# Fitting a nanobody to a putative pterin-4-alpha-carbinolamine dehydratase

An aspartate stood out on one helix of the target, a putative pterin-4-alpha-carbinolamine dehydratase from Actinomycetes. It offered a negative charge and hydrogen-bond acceptors beside a surface rich in alanine and leucine.

Target sequence: MALLLTGVEIDAALSDLGEWTGGPAGLSRVAELGTFPQAIGVVDRVAVVAEELDHHPDIDIRWRRLTFFCTTHSDGGVTALDLELASRIEAILREAFTKPAPRTVQ

Starting nanobody (VHH): EVQLVESGGGLVQPGRSLTLSCAASGFTSSIFFLGWYRQAPGKQRELVAAIFRDSGGYADSVKGRFTISRDNAKNSIYLQMNSLRPEDTALYYCAASLFRAPTYYWGQGTQVTVSS

In silico complex, binder last:
């Protein structure tokens, strides 16, 4: 059974992650990418990380807008796994925002 | 062996400042959270500040007065306590959480007494 993060710990984590919001129920991140293929590319990279951690986010995909939601349902709140997952997702997003979208080449 | 060693406690007058230090050693895994807890006589231990990487979080009772910080080169964290009040009187503990560890690691504590 994993330790639930306290509100103080969640506040520290959200301050570090910047664009993430949330509380004891979960951590949320909304991101809008430049193109739909770029957004799907982010989701594919997140999927690899989620499999490595054996811990998966809820993902909502609306065209090029992504919403990630991280919580540990079995423990009823936010755990270290949620924060690790959120950190990994944020790193992927920051890379996507700092690099040009790949061009489609025929 | 995992060790957390606190220092910097003492007796101070209300309105004054103190800086607590915590040196961490013996960790073979990455430290996930470091934090400061306090326990006043007859009260439950409460988390007053925690640091994740370089960003801090605070209990409402200390926001704006306490600042947590980290020096990775020294593997140490600090708690700057300004505008101290008698209700801040407590034994202050440094605590560490490791990724996927089932429990916290604790220091021995350092006493802070705020009294006229």
């Amino acid at each position: 059974m994993a330790l639930l993060l306290t509100g103080v710990e969640i506040d520290a984590a959200l301050s570090d992650l910047g664009e993430w919001t949330g509380g004891p129920a979960g951590l949320s991140r909304v991101a809008e990418l430049g193109t739909f293929p770029q957004a799907i590319g982010v989701v594919d990279r997140v999927a690899v990380v989620a499999e490595e951690l054996d811990h998966h986010p809820d993902i909502d995909i609306r065209w090029r807008r992504l919403t990630f939601f991280c919580t540990t349902h079995s423990d009823g709140g936010v755990t270290a796994l949620d924060l690790e997952l959120a950190s990994r997702i944020e790193a992927i997003l920051r890379e996507a925002f700092t690099k040009p979208a790949p061009r489609t080449v025929q | 062996e995992v060790q957390l060693v606190e220092s910097g406690g003492g007796l101070v007058q209300p309105g004054r400042s103190l800086t607590l230090s915590c040196a961490a050693s013996g960790f073979t895994s990455s430290i996930f959270f470091l934090g400061w807890y306090r326990q006043a006589p007859g009260k439950q231990r409460e988390l007053v500040a925690a640091i994740f990487r370089d960003s801090g979080g605070y209990a409402d009772s200390v926001k704006g007065r306490f600042t947590i910080s980290r020096d990775n080169a020294k593997n140490s964290i600090y708690l700057q306590m300004n505008s101290l009040r008698p209700e801040d009187t407590a034994l202050y503990y440094c605590a560490a959480s490791l990724f996927r560890a089932p429990t916290y690691y604790w220091g021995q504590g350092t006493q802070v007494t705020v009294s006229s």

All structures and binding outcomes here were computed rather than measured. Residues are numbered sequentially along each chain, not by an antibody scheme.

In the predicted starting complex, that aspartate, Asp16, met Phe52, Arg53 and Ser55 of the binder's CDR2 loop. Binder Phe32 and Phe33 in CDR1 lay against target Leu83, while CDR3 reached target Leu3 through Tyr104 and target Leu81 through Phe99 and Arg100. Each round mutated the parent sequence, meaning the best design so far, and was judged against it.

## Round 1: A50Y and I51A

The CDR2 mutations A50Y and I51A were strongly disfavored by the calculation. Binder Ala50 had rested against target Glu9, whereas Ile51 had no consistent contact, and the variant could not be placed reliably on the target. Tyrosine may have crowded Glu9, or losing isoleucine may have weakened the nanobody's own packing.

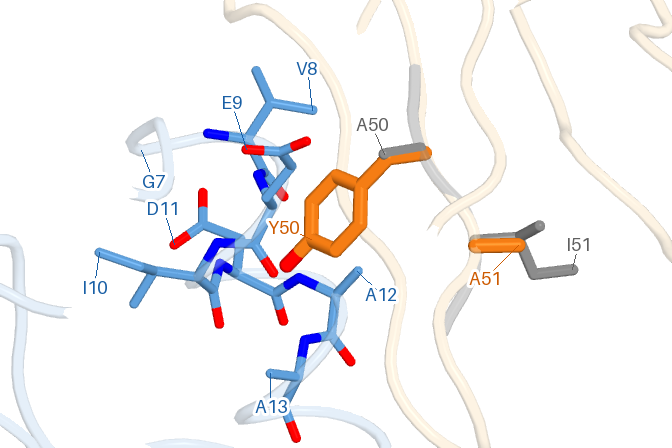
A50Y and I51A overlaid on the parent's pose near target Gly7 to Ala13, with old side chains gray, new ones orange and target residues blue. These views use one predicted model apiece and draw its polar contacts as dashes; the text follows the consensus of the predictions, so the two can differ.

## Round 2: F99L

F99L left predicted affinity about the same, and the parent sequence was retained. Leucine at this CDR3 position touched target Ala80, Leu81 and Glu84, just as phenylalanine had, suggesting that the patch did not require an aromatic ring.

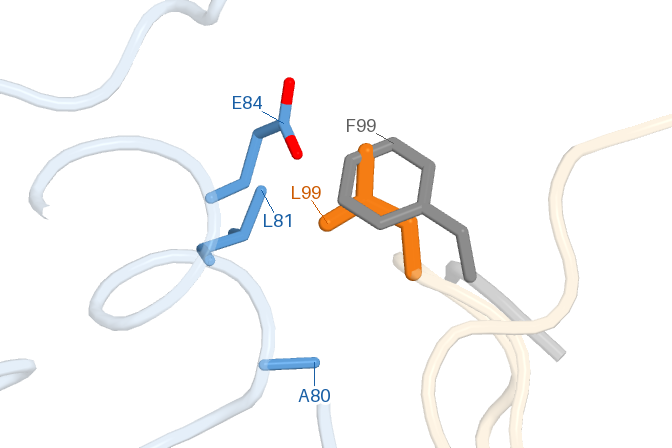
F99L beside target Ala80, Leu81 and Glu84.

## Round 3: D54L and G57V

With D54L and G57V in CDR2, the nanobody was predicted to bind far more weakly. Binder Asp54 had grazed target Asp16, and Gly57 had skimmed target Val8, Asp11 and Ala12. No dependable complex emerged. Glycine permits close approaches and backbone angles that valine resists, but either mutation could have been responsible.

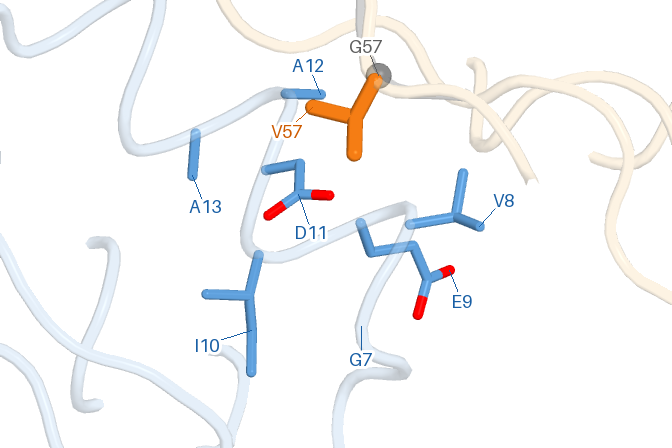
G57V overlaid on the parent's pose near target Val8, Asp11 and Ala12.

## Round 4: R53F

R53F was expected to reduce affinity sharply. In CDR2, Arg53 had formed a salt bridge with target Asp16 and a hydrogen bond to target Ser87. Phenylalanine can supply neither, which probably explained why the variant found no well-defined binding position.

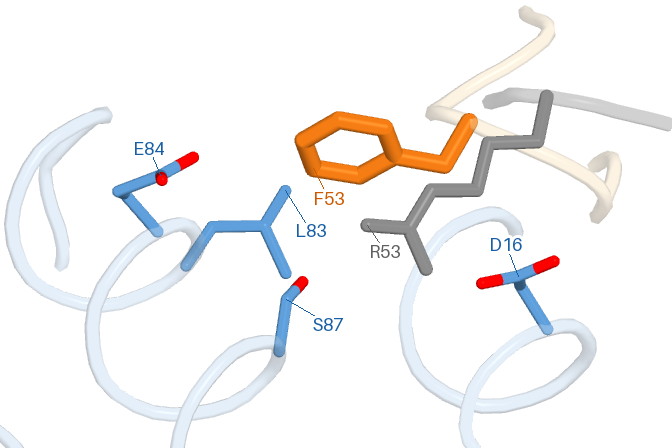
R53F on the parent's pose, with target Asp16, Leu83, Glu84 and Ser87.

## Round 5: A101E and Y104M

Combining A101E and Y104M in CDR3 gave a much poorer predicted binder. Ala101 had brushed target Leu3, while Tyr104 lay against that leucine and hydrogen-bonded to target Glu9. The new arrangement was uncertain. Methionine lacks the hydroxyl for that bond, and glutamate brought charge near a nonpolar residue, so both were plausible liabilities.

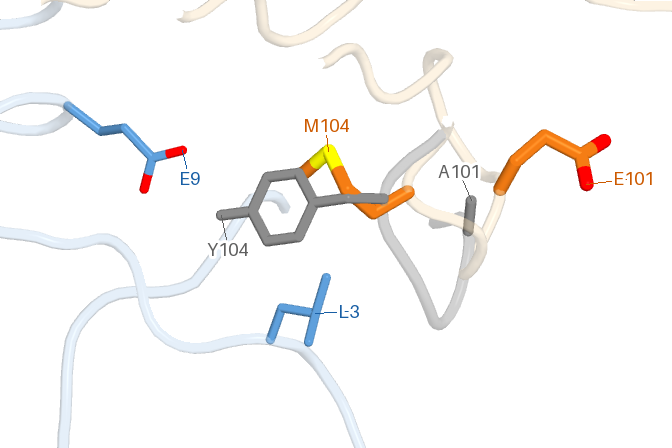
A101E and Y104M on the parent's pose, with target Leu3 and Glu9.

## Round 6: P102S

The calculation was essentially indifferent to P102S, which was not carried forward. Pro102 in CDR3 had only glanced off target Leu3, and serine made similarly faint contact with target Met1 and Leu3. The rigid proline ring appeared dispensable at this edge of the interface.

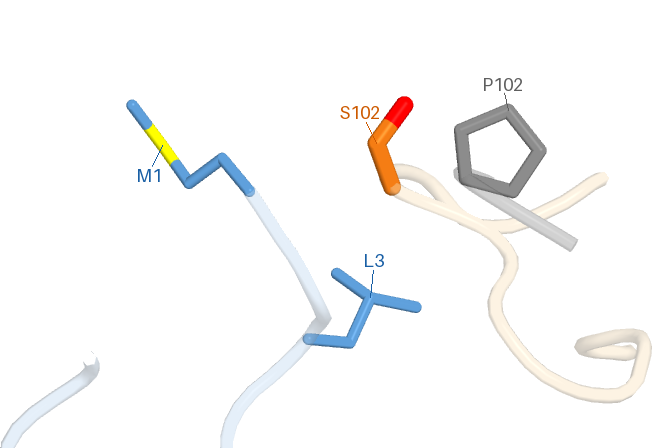
P102S beside target Met1 and Leu3.

## Round 7: Y58W

Y58W was predicted to destabilize the complex severely. Tyr58 in CDR2 had only light contact with target Val8 and Asp11, and the variant had no reliable placement. Such slight contacts did not explain the large loss, although the broader indole may have been hard to accommodate.

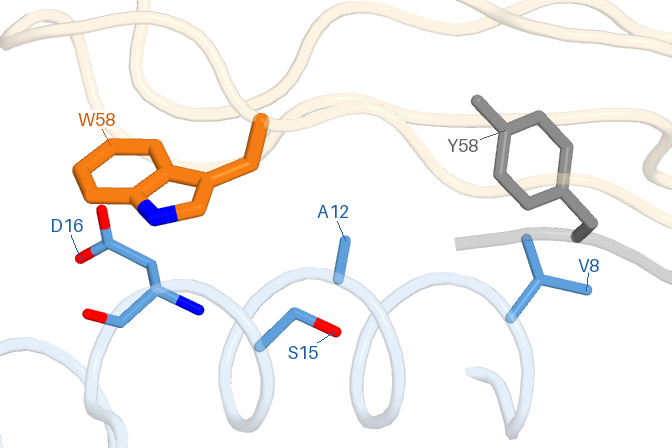
Y58W on the parent's pose near target Val8, Ala12, Ser15 and Asp16.

## Round 8: F52L and Y58F

A variant carrying F52L and Y58F was predicted to bind much more weakly. Phe52 in CDR2 had spanned target Ala12, Ala13, Asp16 and Leu83, whereas binder Tyr58 was peripheral. No convincing complex could be modelled. Leucine may have covered the patch less well, though loss of the hydroxyl at binder position 58 could also have mattered.

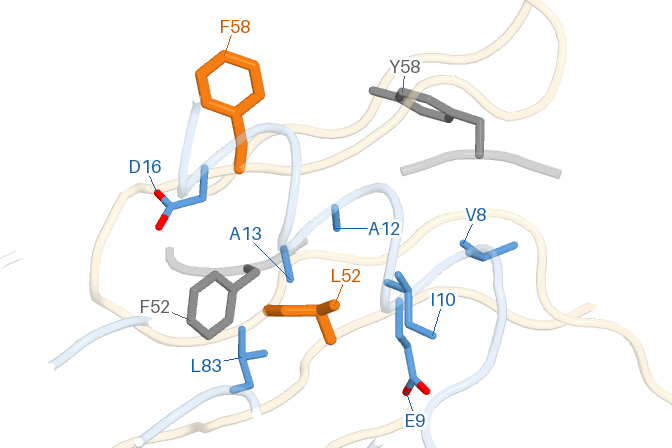
F52L and Y58F on the parent's pose near target Val8, Ala12, Ala13, Asp16 and Leu83.

## Round 9: G56T and P102S

Together, G56T and P102S were heavily disfavored by the calculation. Gly56 in CDR2 had lightly touched target Ala12 and Ser15, and the variant's contacts could not be assigned. Because P102S alone had been neutral, suspicion fell on threonine, whose branched side chain might have distorted the loop or crowded the target helix.

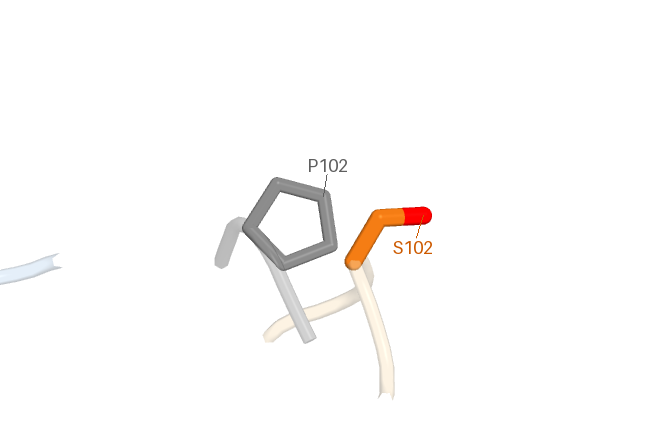
P102S on the parent's pose, with no target residue near enough to draw.

## Round 10: G57L and P102F

G57L with P102F was expected to reduce affinity greatly. Binder Gly57 had skimmed the target helix around Ala12, Pro102 had grazed target Leu3, and the variant's orientation was unresolved. Both mutations added bulk. The result resembled round 3 and fitted a need for glycine at position 57, without isolating it.

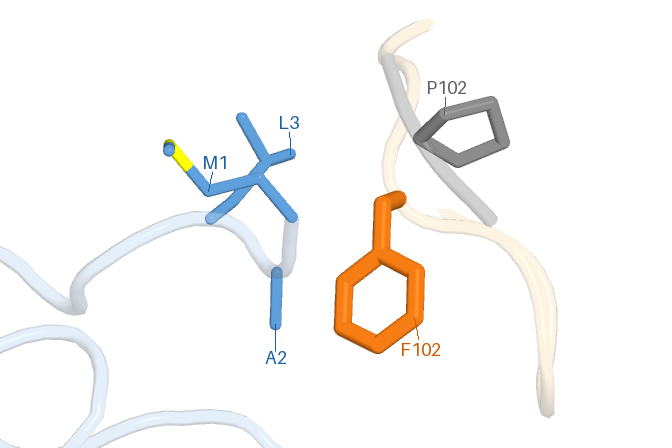
P102F on the parent's pose beside target Met1, Ala2 and Leu3.

## Round 11: D54K

Reversing a CDR2 charge with D54K made little difference to predicted binding, so the parent sequence stood. Where Asp54 had scarcely touched target Asp16, the backbone of Lys54 hydrogen-bonded to it. Binder Arg53 and Ser55 gained backbone bonds to Asp16 too, and Ser55 added a side-chain bond, but Arg53 lost its salt bridge. The gains and losses seemed to cancel.

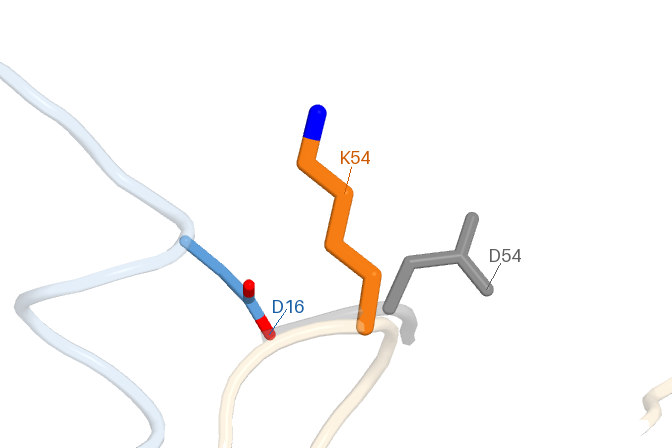
D54K beside target Asp16.

## Round 12: S55W

S55W produced a far poorer predicted binder. The small CDR2 serine had nestled against target Ser15 and Asp16, and no trustworthy arrangement was found with tryptophan. Its large ring system probably could not fit so close to the helix.

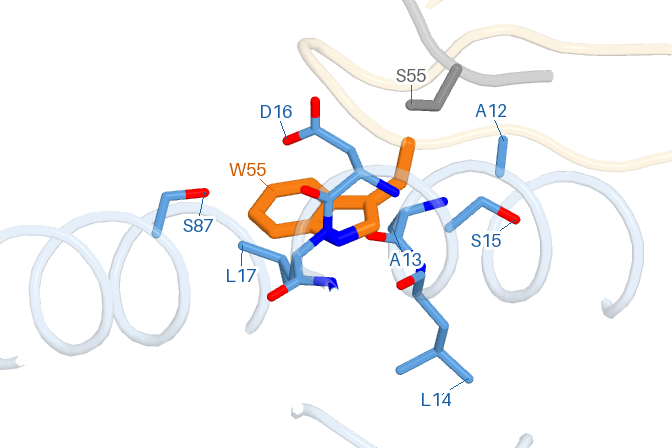
S55W on the parent's pose near target Ala12 to Gly18 and Ser87.

## Round 13: S55D and T103K

The pair S55D and T103K was predicted to destabilize the complex markedly. Binder Ser55 had adjoined target Asp16, while Thr103 in CDR3 had only brushed target Leu3. The variant's geometry was uncertain. Repulsion between the new aspartate and Asp16 was a reasonable explanation, though the lysine could have contributed.

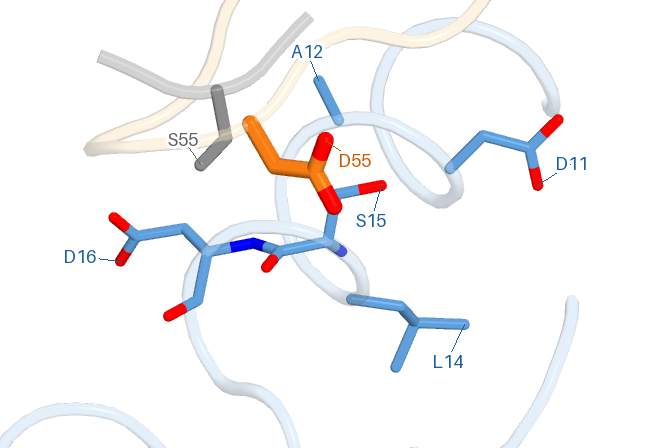
S55D on the parent's pose near target Asp11, Ser15 and Asp16.

## Round 14: G57H and R100W

Introducing G57H and R100W led to much weaker predicted binding. Arg100 in CDR3 had hydrogen-bonded to the backbone of target Leu53 and leaned on target Leu81. With no credible complex to inspect, losing that arginine could not be distinguished from crowding at binder position 57.

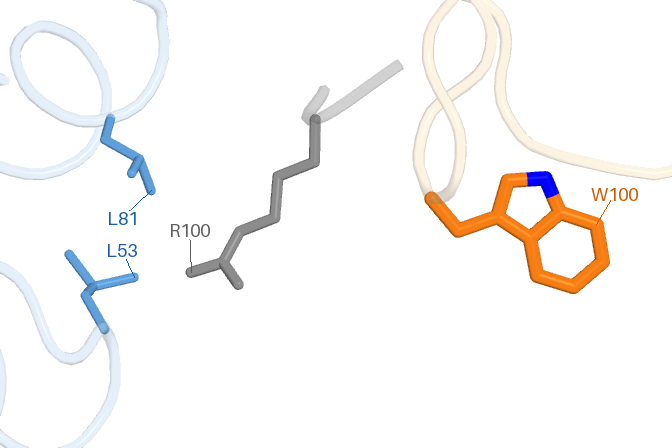
R100W on the parent's pose, with target Leu53 and Leu81.

## Round 15: F32V and S97L

F32V and S97L were favored by the calculation, and this variant became the parent sequence. In CDR1, Val32 kept the contact with target Ala80 but gave up the one with Leu83. In CDR3, Leu97 lightly touched target Leu3 and Leu5, where serine had made no lasting contact. Nonpolar bulk may have been better distributed, but neither mutation could be credited alone.

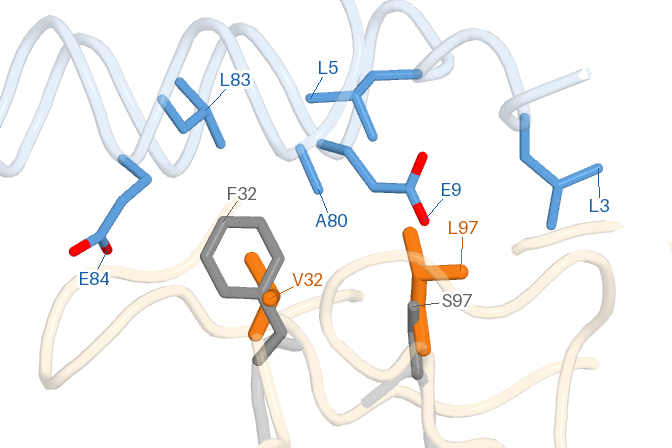
F32V and S97L among target Leu3, Leu5, Glu9, Ala80, Leu83 and Glu84.

## Round 16: F52V

F52V was expected to reduce affinity steeply and was discarded. The binder's phenyl ring had linked target Ala12, Ala13 and Asp16 with Leu83, and the valine variant lacked a settled position. Valine was probably too short to bridge that surface, which strengthened the suspicion about F52L in round 8.

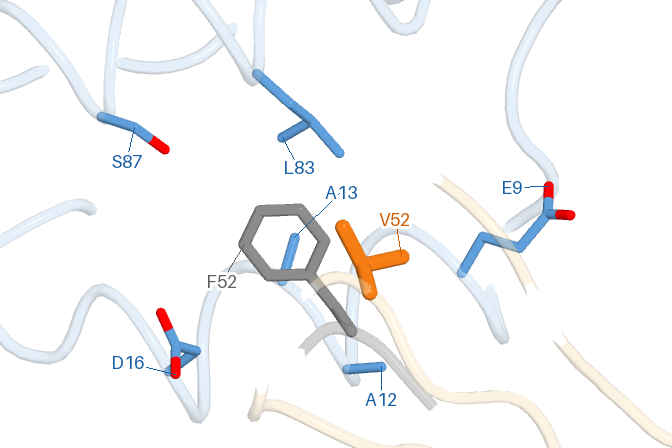
F52V on the parent's pose near target Ala12, Ala13, Asp16 and Leu83.

## Round 17: F99L

Made now alongside Val32 and Leu97, F99L was predicted to stabilize the complex and was kept. Leucine preserved the contacts with target Leu81 and Glu84, while binder Ser55 shifted its hydrogen bond from the backbone of target Asp16 to the side chain. These small changes did not clearly explain the gain. The neutral result in round 2 suggested that the mutation's value depended on the surrounding sequence.

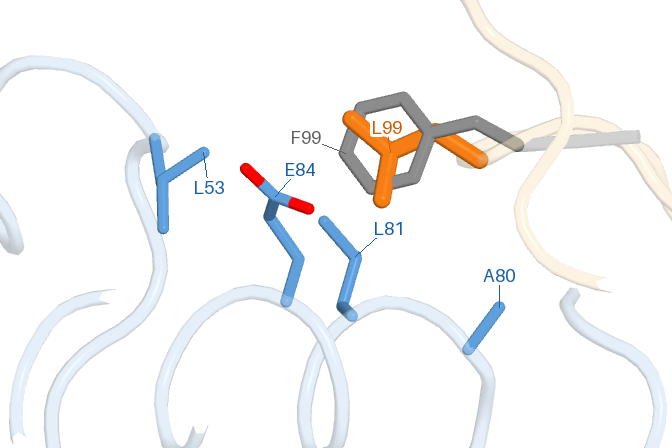
F99L beside target Leu53, Ala80, Leu81 and Glu84.

## Round 18: F33L

The F33L variant was predicted to bind more tightly and replaced the parent sequence. Leu33 in CDR1 met target Leu5, Glu9 and Leu83, as phenylalanine had. Elsewhere, binder Val32 gained contact with target Leu83, binder Ala50 with target Glu9, and binder Leu97 with target Ala80. The smaller side chain may have let its neighbors settle closer.

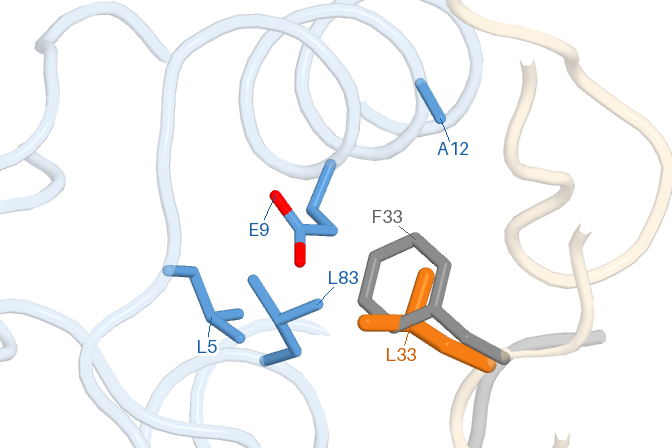
F33L beside target Leu5, Glu9, Ala12 and Leu83.

## F32V, F33L, S97L and F99L together

The best design of the series carried F32V, F33L, S97L and F99L. It was a far better predicted binder than the starting nanobody, and its interface was modelled with confidence.

Final sequence: EVQLVESGGGLVQPGRSLTLSCAASGFTSSIVLLGWYRQAPGKQRELVAAIFRDSGGYADSVKGRFTISRDNAKNSIYLQMNSLRPEDTALYYCAALLLRAPTYYWGQGTQVTVSS

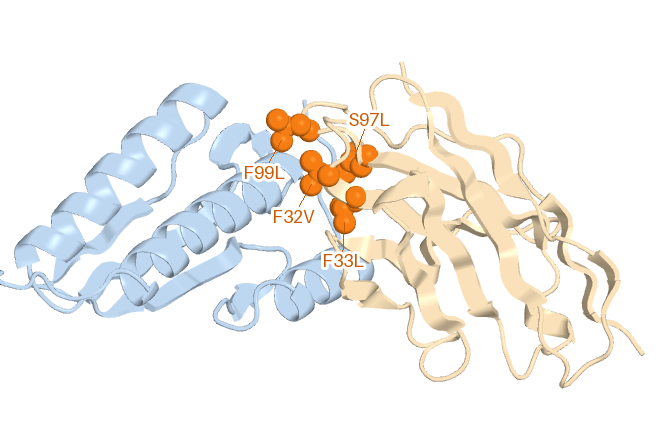
The whole final complex, with the target pale blue, the binder pale orange and the side chains changed by F32V, F33L, S97L and F99L as orange spheres.

## What the target wanted from a binder

The predictions favored moderate aliphatic side chains over the target's nonpolar surface of Leu3, Leu5, Ala80, Leu81 and Leu83: valine at binder position 32 and leucine at 33, 97 and 99. Binder position 52 differed, favoring a phenylalanine that reached from target Ala12 to Leu83.

Polar contacts bordered this patch. Arginine was preferred at binder position 53, engaging target Asp16 and Ser87 despite the nearby positive charge of target Arg94, and a small serine suited position 55. The best design also kept hydrogen bonds from binder Arg100 to the target Leu53 backbone and from binder Tyr104 to target Glu9, although these residues were only mutated in pairs with others. Binder positions 54 and 102 tolerated lysine and serine, respectively.

The calculations argued against shrinking binder Phe52, giving up the polar contacts of Arg53, or placing tryptophan at 55 or 58. Less certainly, since the evidence came from paired mutations, they discouraged a negative charge at 55 and added bulk at Ala50, Gly56 or Gly57, where small residues appeared to let CDR2 lie close along the target helix.